Stepwise mutation of an antibody Fv against a nucleoside 2-deoxyribosyltransferase

Target, nucleoside 2-deoxyribosyltransferase from Pseudomonadota (possibly one domain of it): MFEIVEAGKGFYLASRASIPERSAQWRHLRDEKGWNIISTWIDEAGAGETACFGELWSRIKGEISGASCLLLYVEPDDFPLKGALVEVGLAMGEGIPIYVAAPGITLEGLTMRPLGSWVIHPTVTVFQSLDDALEAAAKHPGVRKVI
Starting antibody Fv, heavy-chain and light-chain variable domains: VH: EVQLVQSGAEVKKPGASVKVSCKASGYNFKDYYLYWVRQAPGQGLEWIGEIFAYNGYSNFNEKFKSRATLTVDTSTSTAYLELSSLRSEDTAVYYCARTPKIRYWGQGTLVTVSS VL: DIQMTQSPSSLSASVGDRVTITCKASQNIYTNLAWFQQKPGKAPKGLIYSASNLESGVPSRFSGSGSGTDFTLTISSLQPEDFATYYCQQSFGFTDTFGQGTKVEIK

A model of the two together, with the target as the first chain:
């Protein structure tokens, strides 16, 4: 049984923030396709700059705490992951589901290279496509906007 | 100024393929989705699909998924729609549009499929 | 999957009339609906996005309302340049769908 989340709760989308086109893709999903992505970093990365990264990370922590789930998007060229792994750790600490969209990535060995053994954690599910990860996220309340 | 300039009209026989181009200018091509929409003579608008120019992420109307291919060439800022196994009912004006699609449309490309 | 049904399919009106066009979705699309105007031989032009937000440069006589499955485009006082075909479009989730269109003609 899942807990009922409050209205307006959405999902936190994490990806490599240093790729501005990635944040543009996420803004499209939020603004054009009705996905309730609550990650505010997507409005700042590559479009302008934040004057205070400490404030940004405090805001990120609050956003993840309020999310129904976290979706991590990663492509082969995104490694090594940096801030995105911190976001995953915050979500894991909150006990919310984590969905990993890893197109083009084959997980190898006991340590699940190149992602890492953390993907074996019971709250983590890995998909080979963004669409499958979004479908999984859509099962949670608030992932799609109401009004 | 954002411009989307499409390739010229095409005449094709049933069973052939067509490749329509959409050359973009006036913006950073890789930051945006491109949509493809068609309109058969006297008919309404029909969404074919979309592609994100940076990484090729695409979604399709299920009706076209098996016959349509969307691609981009970032070096020329050009998007392409290829539609295969053409039928006479594929006769239409084909439009590209940039996100937000509310604002930016190409001029259209007439594709005629006739025996 | 998501079917969009517009009403009416055509209407005749005079300059100055209030015109109302409706669009119904086969399932909840929240506010993920846009309205477009198209004149013969031209590409569509966007009017309203997110059900109720007026696109920049669009006259204020155009307005949109609704959420869920029922949506309305209103032209408060019809002008000569408003005689055109109007389409709604949903963009919920993975795919888009247009309504079949509403032709607004001079009475």
């Amino acid at each position: 049984m899942f807990e009922i989340v409050e209205a307006g709760k959405g999902f936190y989308l994490a990806s490599r923030a240093s790729i501005p086109e990635r944040s543009a893709q996420w803004r499209h999903l939020r603004d054009e396709k009705g996905w309730n992505i609550i990650s505010t970093w997507i409005d700042e990365a590559g479009a302008g700059e934040t004057a205070c990264f400490g404030e940004l990370w405090s805001r990120i922590k609050g956003e993840i705490s309020g999310a129904s789930c976290l979706l991590l998007y990663v492509e082969p060229d995104d490694f090594p992951l940096k801030g995105a792994l911190v976001e995953v750790g915050l979500a894991m600490g909150e006990g919310i589901p984590i969905y990993v969209a890893a197109p083009g990535i084959t997980l190898e060995g006991l340590t699940m290279r190149p992602l890492g053994s953390w993907v074996i954690h019971p709250t983590v599910t890995v998909f080979q496509s963004l669409d499958d990860a979004l479908e999984a996220a859509a099962k949670h309340p608030g992932v799609r906007k109401v009004i | 100024e954002v411009q989307l300039v499409q390739s010229g009209a095409e005449v094709k026989k049933p069973g052939a393929s067509v490749k329509v181009s959409c050359k973009a200018s006036g913006y950073n091509f890789k930051d945006y989705y491109l949509y493809w929409v068609r309109q058969a003579p006297g008919q309404g608008l029909e969404w074919i699909g979309e592609i994100f120019a940076y990484n090729g992420y695409s979604n399709f109307n299920e009706k076209f998924k098996s016959r349509a291919t969307l691609t981009v060439d970032t070096s020329t800022s050009t998007a392409y729609l290829e539609l295969s196994s053409l039928r006479s009912e594929d006769t239409a004006v084909y439009y590209c549009a940039r996100t937000p699609k509310i604002r930016y449309w190409g001029q259209g490309t007439l594709v005629t499929v006739s025996s | 999957d998501i079917q969009m049904t517009q009403s009416p399919s055509s209407l005749s009106a005079s300059v100055g009339d209030r015109v109302t066009i409706t669009c119904k979705a086969s399932q909840n699309i929240y506010t993920n609906l846009a309205w477009f105007q198209q004149k013969p031989g031209k590409a569509p032009k966007g009017l309203i996005y997110s059900a109720s937000n007026l696109e920049s440069g669009v006259p204020s006589r155009f307005s949109g309302s609704g959420s869920g499955t029922d949506f309305t485009l209103t032209i408060s006082s019809l002008q000569p340049e408003d005689f055109a075909t109007y389409y709604c479009q949903q963009s919920f989730g993975f795919t888009d769908t247009f309504g079949q269109g509403t032709k607004v003609e001079i009475k």

The structures and outcomes described here were computed by a structure prediction model, not measured, and may not reflect real binding. Residues are numbered sequentially along each chain, not by an antibody numbering scheme.

The modelled site was centred on a helical stretch of the target from Pro20 to Lys33, which continued into a loop at Gly34 and Trp35. A second helical patch (Leu130, Asp131, Leu134 and Glu135) lay beside it, and Tyr73, Glu75 and the segment from Arg144 to Val146 completed the edge. The surface was strongly charged, with acidic residues at Glu21, Asp31, Glu32, Asp131 and Glu135 and basic ones at Lys33, Arg144 and Lys145. The heavy chain covered the first helix around Glu21, Gln25 and His28. Its Glu50 formed a salt bridge with target Lys33, as did light-chain Asp96. Light-chain CDR-L3 ran along Glu32 to Trp35, where Phe94 sat against Trp35, Asp131, Leu134 and Glu135. Heavy-chain Asp31 was an apparent weak point, since it lay close to target Glu21, which has the same charge.

Step 1. The first mutation was heavy-chain Y35K in CDR-H1, and it is predicted to be advantageous. Tyr35 had made only slight contact with target His28 and Lys33, and Lys35 made no steady contact at all. Elsewhere, heavy-chain Asn59 gained a hydrogen bond to target Asp131, while heavy-chain Thr99 lost its contact with His28. These small changes do not clearly explain the gain, particularly as a lysine near Lys33 would not be an obvious improvement. Y35K was carried into the parent sequence.

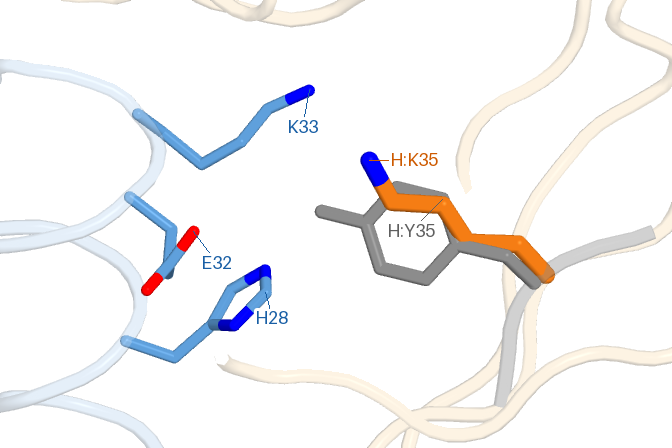
Heavy-chain Y35K near target His28, Glu32 and Lys33, with the old side chain in gray, the new one in orange and the target's residues in blue. In every panel, a dashed line is a polar contact in that particular model; the text goes by what most predictions agree on, which may be fewer bonds.

Step 2. Heavy-chain Y33N + light-chain Y30I + light-chain N32Y were introduced together, a combination predicted to be strongly damaging. In the parent sequence, heavy-chain Tyr33 lay against target Gln25 and His28, light-chain Tyr30 covered Lys145, Val146 and Ile147, and light-chain Asn32 made light contact with the stretch from Asp31 to Gly34. The model could not place the variant reliably, so its new contacts cannot be read. Loss of the aromatic ring at heavy-chain position 33 may have contributed, but the three mutations cannot be separated here. The parent sequence was unchanged.

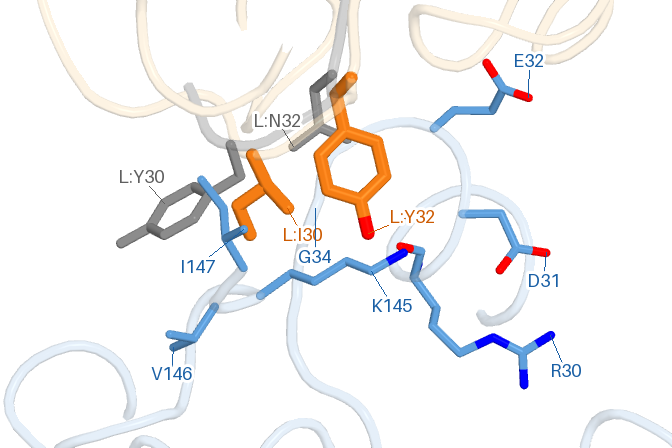
Light-chain N32Y and Y30I, with the variant laid onto the earlier design's pose, near target Arg30, Asp31, Glu32, Gly34, Lys145, Val146 and Ile147.

Step 3. The combination of heavy-chain Y33R + heavy-chain F52E + light-chain T95I is predicted to destabilize the complex severely. Tyr33 had been in contact with target Gln25 and His28, and Phe52, in CDR-H2, with Glu21 and Gln25. Light-chain Thr95 had made only a minor contact with Lys33. Again no dependable placement of the variant was obtained. A plausible contribution is that F52E exchanged an aromatic ring for an acid beside the acidic Glu21, although the result belongs to all three mutations jointly. None was kept.

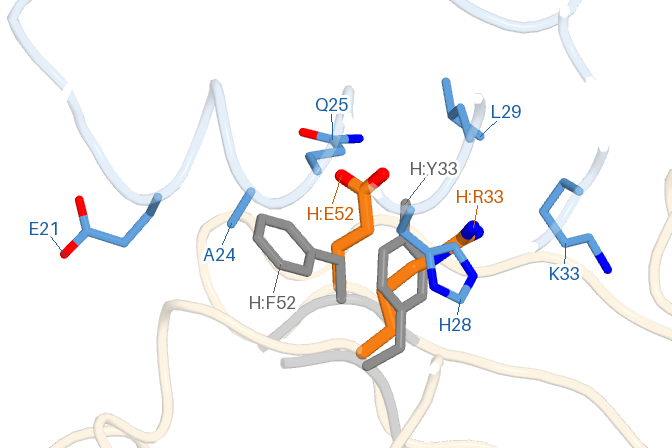
Heavy-chain Y33R and F52E, with the variant laid onto the earlier design's pose, near target Glu21, Ala24, Gln25, His28, Leu29 and Lys33.

Step 4. Light-chain S91A, a single mutation in CDR-L3, is predicted to be damaging. The side chain of Ser91 had formed a hydrogen bond to the backbone of target Glu32, and alanine has no polar group with which to replace it. The hydrogen bond from the backbone of residue 91 to Lys33 persisted, and the backbone of light-chain Gly93 gained one to Trp35. The lost side-chain hydrogen bond is therefore the likeliest reason for the decline. Ser91 was retained.

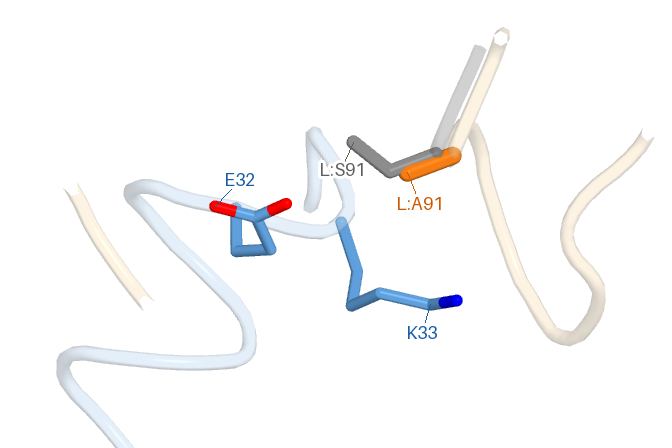
Light-chain S91A near target Glu32 and Lys33.

Step 5. Light-chain Y30G + light-chain N32Y, both in CDR-L1, are together predicted to be advantageous. The change at position 30 reduced a broad contact with target Lys145, Val146 and Ile147 to a slight one with Val146 and Ile147. At position 32, the weak contact of asparagine gave way to a tyrosine resting against Asp31, Glu32 and Gly34. Light-chain Asn28 and Phe92 both gained contact with Val146, and the backbone of Gly93 gained a hydrogen bond to Trp35. The larger aromatic surface of Tyr32 probably helped, but the pair was not separated. N32Y had also been present in step 2, so that failure need not be attributed to it. Both mutations entered the parent sequence.

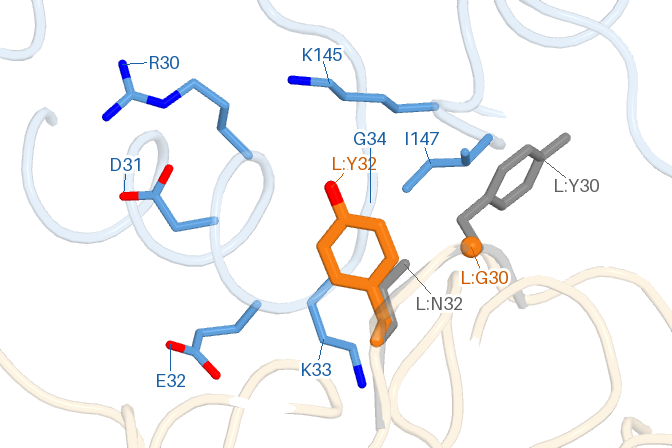
Light-chain N32Y and Y30G near target Arg30, Asp31, Glu32, Lys33, Gly34, Lys145 and Ile147.

Step 6. Heavy-chain D31L in CDR-H1 is predicted to stabilize the complex. Asp31 had placed a negative charge close to target Glu21, whereas Leu31 lay against the same residue without carrying a charge. No other contact changed, so relief of like-charge repulsion is a reasonable inference. Leu31 became part of the parent sequence.

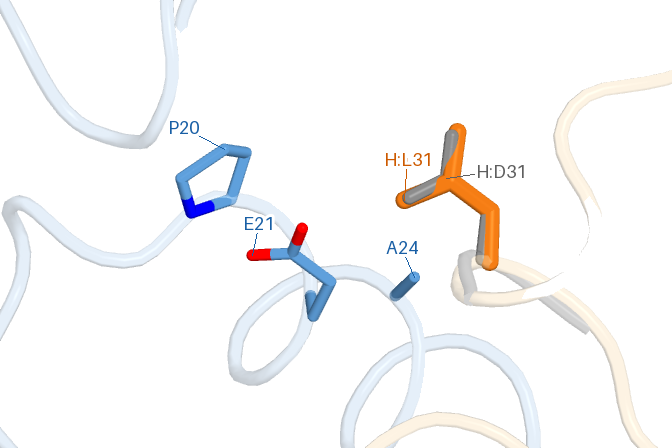
Heavy-chain D31L near target Pro20, Glu21 and Ala24.

Step 7. Heavy-chain E50D + light-chain F94Y proved a strongly damaging pair in the prediction. Glu50, in CDR-H2, had formed a salt bridge with target Lys33; the shorter Asp50 made only slight contact with it. Tyr94 stayed against Trp35, Asp131 and Glu135 and gained a side-chain hydrogen bond to the backbone of Glu135, but lost contact with Leu134. Several neighbouring contacts also disappeared, including the backbone hydrogen bonds from light-chain Ser91 to Lys33 and from Gly93 to Trp35. Loss of the salt bridge may account for part of the decline, though the share of each mutation is unknown. Both were discarded.

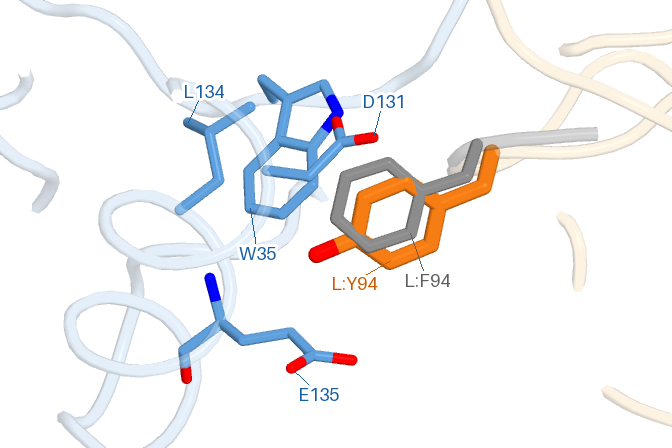
Light-chain F94Y near target Trp35, Asp131, Leu134 and Glu135.

Step 8. With heavy-chain Y33R + light-chain G93T, the complex is predicted to be strongly destabilized. Tyr33 had contacted target Gln25 and His28, and the backbone of Gly93 had been hydrogen-bonded to Lys33 and Trp35. The variant could not be positioned with any certainty, so the contacts do not show which change mattered more. Arginine replaced an aromatic ring with a positive charge at position 33, a substitution also present in the failed combination of step 3. The parent sequence stayed as it was.

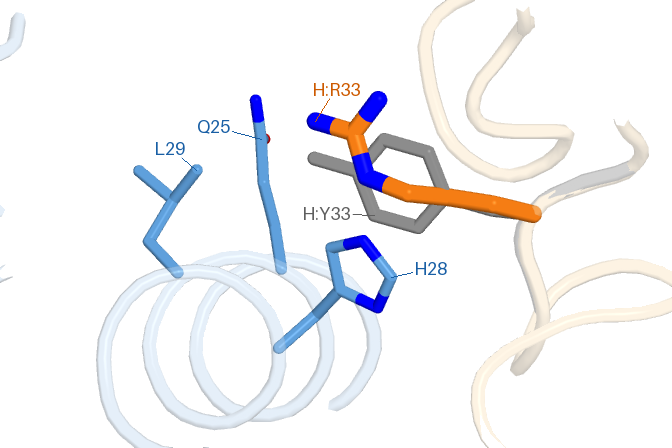
Heavy-chain Y33R, with the variant laid onto the earlier design's pose, near target Gln25, His28 and Leu29.

Step 9. Light-chain Y32H + light-chain G93K are predicted to be tolerated, with almost no net effect. His32 kept contact with target Gly34 and formed a side-chain hydrogen bond to the backbone of Asp31, but no longer lay against Glu32. Lys93 preserved the backbone pairing with Lys33, lost the backbone hydrogen bond to Trp35, and used its side chain to reach Trp35 and the backbone of Gly34. Against this, light-chain Asn28 and Phe92 lost contact with Val146, and Phe92 also lost Arg144. The gains and losses may simply have offset one another. With no improvement, neither mutation was adopted.

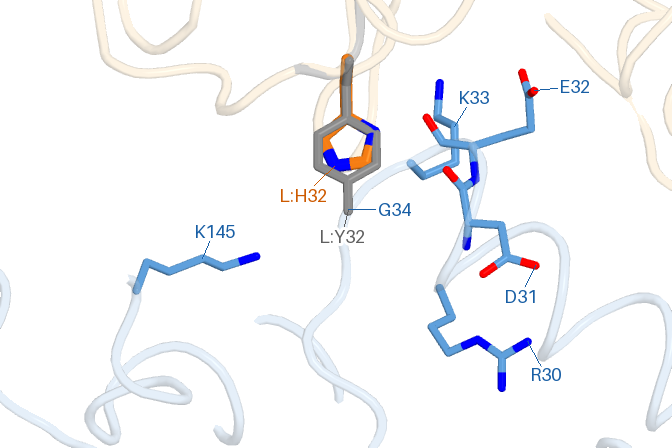
Light-chain Y32H near target Arg30, Asp31, Glu32, Lys33, Gly34 and Lys145.

Step 10. Heavy-chain N55Y in CDR-H2 is predicted to be strongly damaging on its own. Asn55 had formed hydrogen bonds to target Gln25 and Glu75. Tyr55 kept the one to Gln25 and added contact with Gln25 and Tyr73, but lost Glu75. Contacts from heavy-chain Phe52 to Ala24 and from Thr99 to His28 were lost as well, as was the backbone hydrogen bond from light-chain Gly93 to Trp35. The much larger side chain was probably poorly accommodated at this position. Asn55 remained in place.

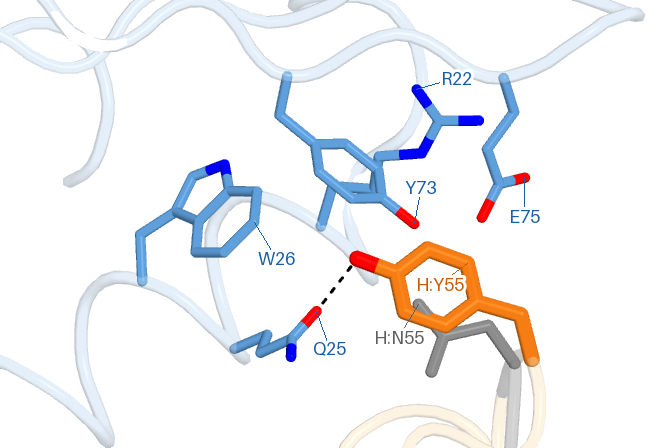
Heavy-chain N55Y near target Arg22, Gln25, Trp26, Tyr73 and Glu75.

Step 11. Light-chain Y32L + light-chain G93L left the predicted strength of the complex about the same and are thus expected to be tolerated. Leu32 lay against target Glu32, Lys33 and Gly34, giving up Asp31. Leu93 maintained the backbone pairing with Lys33 and placed its side chain against Trp35 and Arg144, while the backbone hydrogen bonds from Gly93 to Trp35 and from Ser91 to Lys33 were lost. New nonpolar contact may have compensated for the lost hydrogen bonds. The parent sequence was not altered.

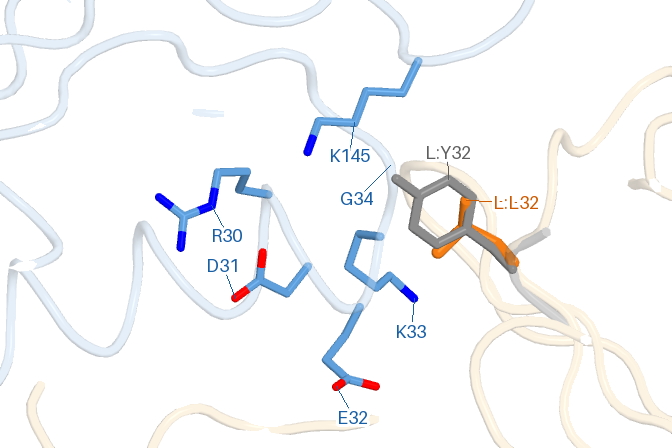
Light-chain Y32L near target Arg30, Asp31, Glu32, Lys33, Gly34 and Lys145.

Step 12. Three heavy-chain mutations, Y54N + N55Q + P100K, are predicted to be strongly damaging in combination. Tyr54 had rested against target Ile19 and Glu21, whereas Asn54 reached only Glu21. Gln55 retained the hydrogen bond to Gln25 but not the one to Glu75. In CDR-H3, Lys100 still contacted Glu32, as Pro100 had. The smaller side chain at position 54 and the lost hydrogen bond at 55 are both possible causes, and this step cannot rank them. All three were rejected.

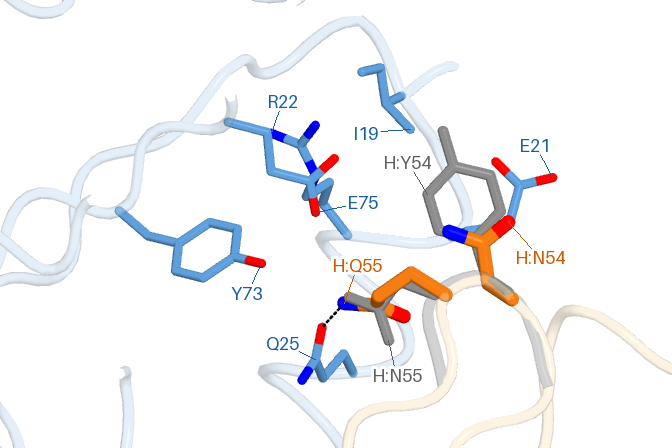
Heavy-chain N55Q and Y54N near target Ile19, Glu21, Arg22, Gln25, Tyr73 and Glu75.

Step 13. Heavy-chain N59D, again in CDR-H2, is predicted to be damaging. Asn59 had been hydrogen-bonded to target Asp131; Asp59 lost that bond and made only slight contact with Lys33. New hydrogen bonds appeared elsewhere, including one from heavy-chain Glu50 to His28, but others were lost, among them that from heavy-chain Asn55 to Glu75. Placing a second acid near Asp131 is the simplest explanation. The parent sequence kept Asn59.

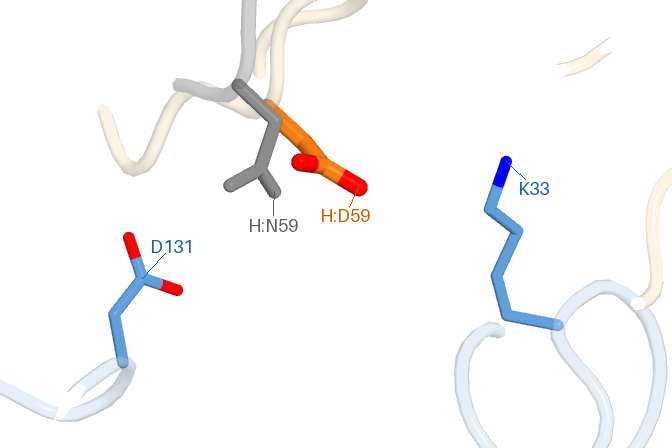
Heavy-chain N59D near target Lys33 and Asp131.

Step 14. Heavy-chain A53P + G56S + K101Y are predicted to be advantageous together. Positions 53 and 56, in CDR-H2, made no steady contact with the target before or after mutation. In CDR-H3, Lys101 had made only slight contact with target Glu32 in the parent sequence, while Tyr101 lay against that residue and formed a backbone hydrogen bond to it. Heavy-chain Asn55 gained a hydrogen bond to Tyr73, although Phe52 lost Ala24 and Pro100 lost Glu32. The firmer contact at position 101 may have helped, but contributions from the other two mutations cannot be excluded. All three were carried forward.

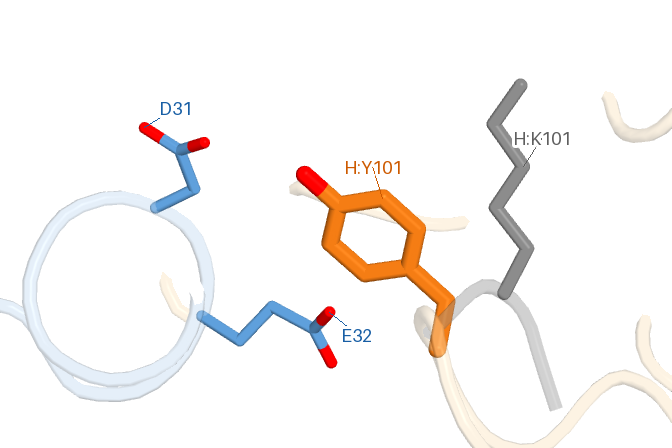
Heavy-chain K101Y near target Asp31 and Glu32.

Step 15. Heavy-chain N55Q + light-chain Y32I + light-chain F94L are predicted to destabilize the complex strongly. Gln55 kept its hydrogen bond to target Gln25 but lost those to Tyr73 and Glu75. Ile32 touched Lys33 and Gly34 in place of Asp31, Glu32 and Gly34, and Leu94 lost Leu134 while holding Trp35, Asp131 and Glu135. Each change gave up some contact, which may have added to a large joint loss, but no single mutation can be blamed. The parent sequence was retained.

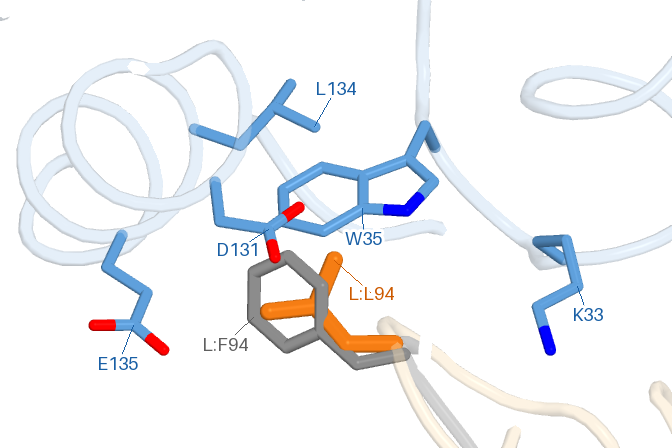
Light-chain F94L near target Lys33, Trp35, Asp131, Leu134 and Glu135.

Step 16. Light-chain F94S, tested alone, is predicted to be damaging. Phe94 had covered target Trp35, Asp131, Leu134 and Glu135, and Ser94 lost all four, leaving a slight contact with Lys33. The salt bridge from heavy-chain Glu50 to Lys33, the hydrogen bond from heavy-chain Asn59 to Asp131 and the backbone pairing of light-chain Gly93 with Lys33 also disappeared. A small polar side chain probably could not replace the aromatic surface. Phe94 was kept.

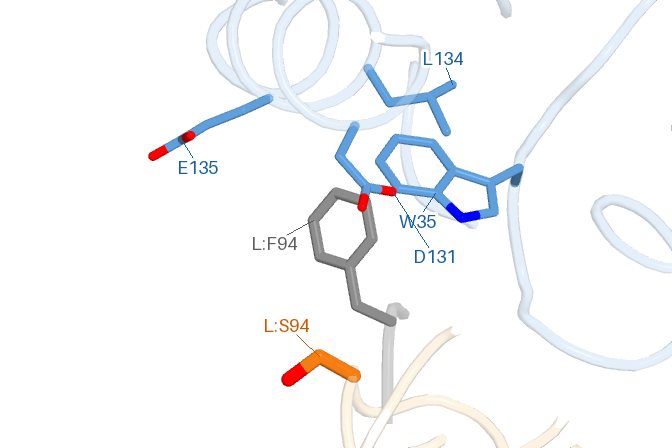
Light-chain F94S near target Trp35, Asp131, Leu134 and Glu135.

The best design overall was therefore the parent sequence established at step 14. It carried heavy-chain D31L, Y35K, A53P, G56S and K101Y with light-chain Y30G and N32Y, and is predicted to be far better than the starting Fv.

Final antibody Fv, heavy-chain and light-chain variable domains: VH: EVQLVQSGAEVKKPGASVKVSCKASGYNFKLYYLKWVRQAPGQGLEWIGEIFPYNSYSNFNEKFKSRATLTVDTSTSTAYLELSSLRSEDTAVYYCARTPYIRYWGQGTLVTVSS VL: DIQMTQSPSSLSASVGDRVTITCKASQNIGTYLAWFQQKPGKAPKGLIYSASNLESGVPSRFSGSGSGTDFTLTISSLQPEDFATYYCQQSFGFTDTFGQGTKVEIK

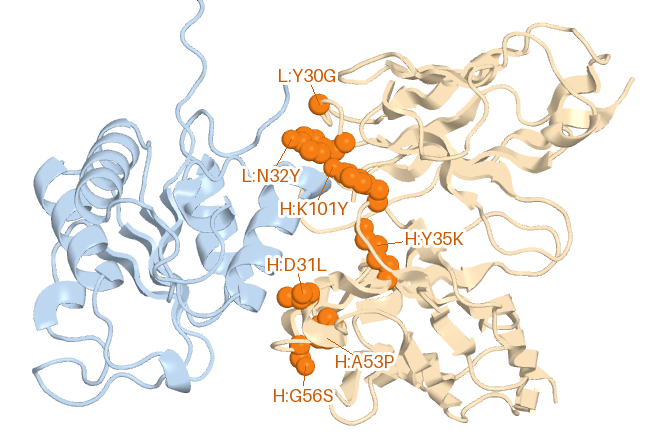
The whole final complex, with the target in pale blue, the binder in pale orange and the side chains that differ from the start as orange spheres.

What this target wants from a binder can be stated only as what the predictions favored. On the first helix, they favored aromatic side chains at heavy-chain positions 33, 52 and 54, against Gln25, His28, Glu21 and Ile19, although every replacement there was tested in combination. An uncharged residue suited heavy-chain position 31, where leucine did better than an acid facing Glu21. Asparagine was preferred at heavy-chain position 55: tyrosine alone was strongly damaging, and glutamine appeared only in failed combinations. Asparagine also surpassed aspartate at position 59, beside Asp131. Glutamate at position 50 provided a salt bridge to Lys33, and its shortening coincided with a large loss, though not in isolation.

On the light chain, Ser91 was favored for its side-chain hydrogen bond to the backbone of Glu32, and Phe94 for its broad aromatic contact around Trp35 and Leu134. Position 32 was more permissive: tyrosine was carried forward, and histidine or leucine was tolerated alongside changes at position 93. Tyrosine at heavy-chain position 101 and glycine at light-chain position 30 came only with other mutations, so their own value remains uncertain, while the benefit of Lys35 is clear in the prediction but unexplained by contacts. The predictions advise against adding acids near Glu21 or Asp131, against bulk at heavy-chain position 55, and against removing the aromatic ring at light-chain position 94 or the hydroxyl at position 91.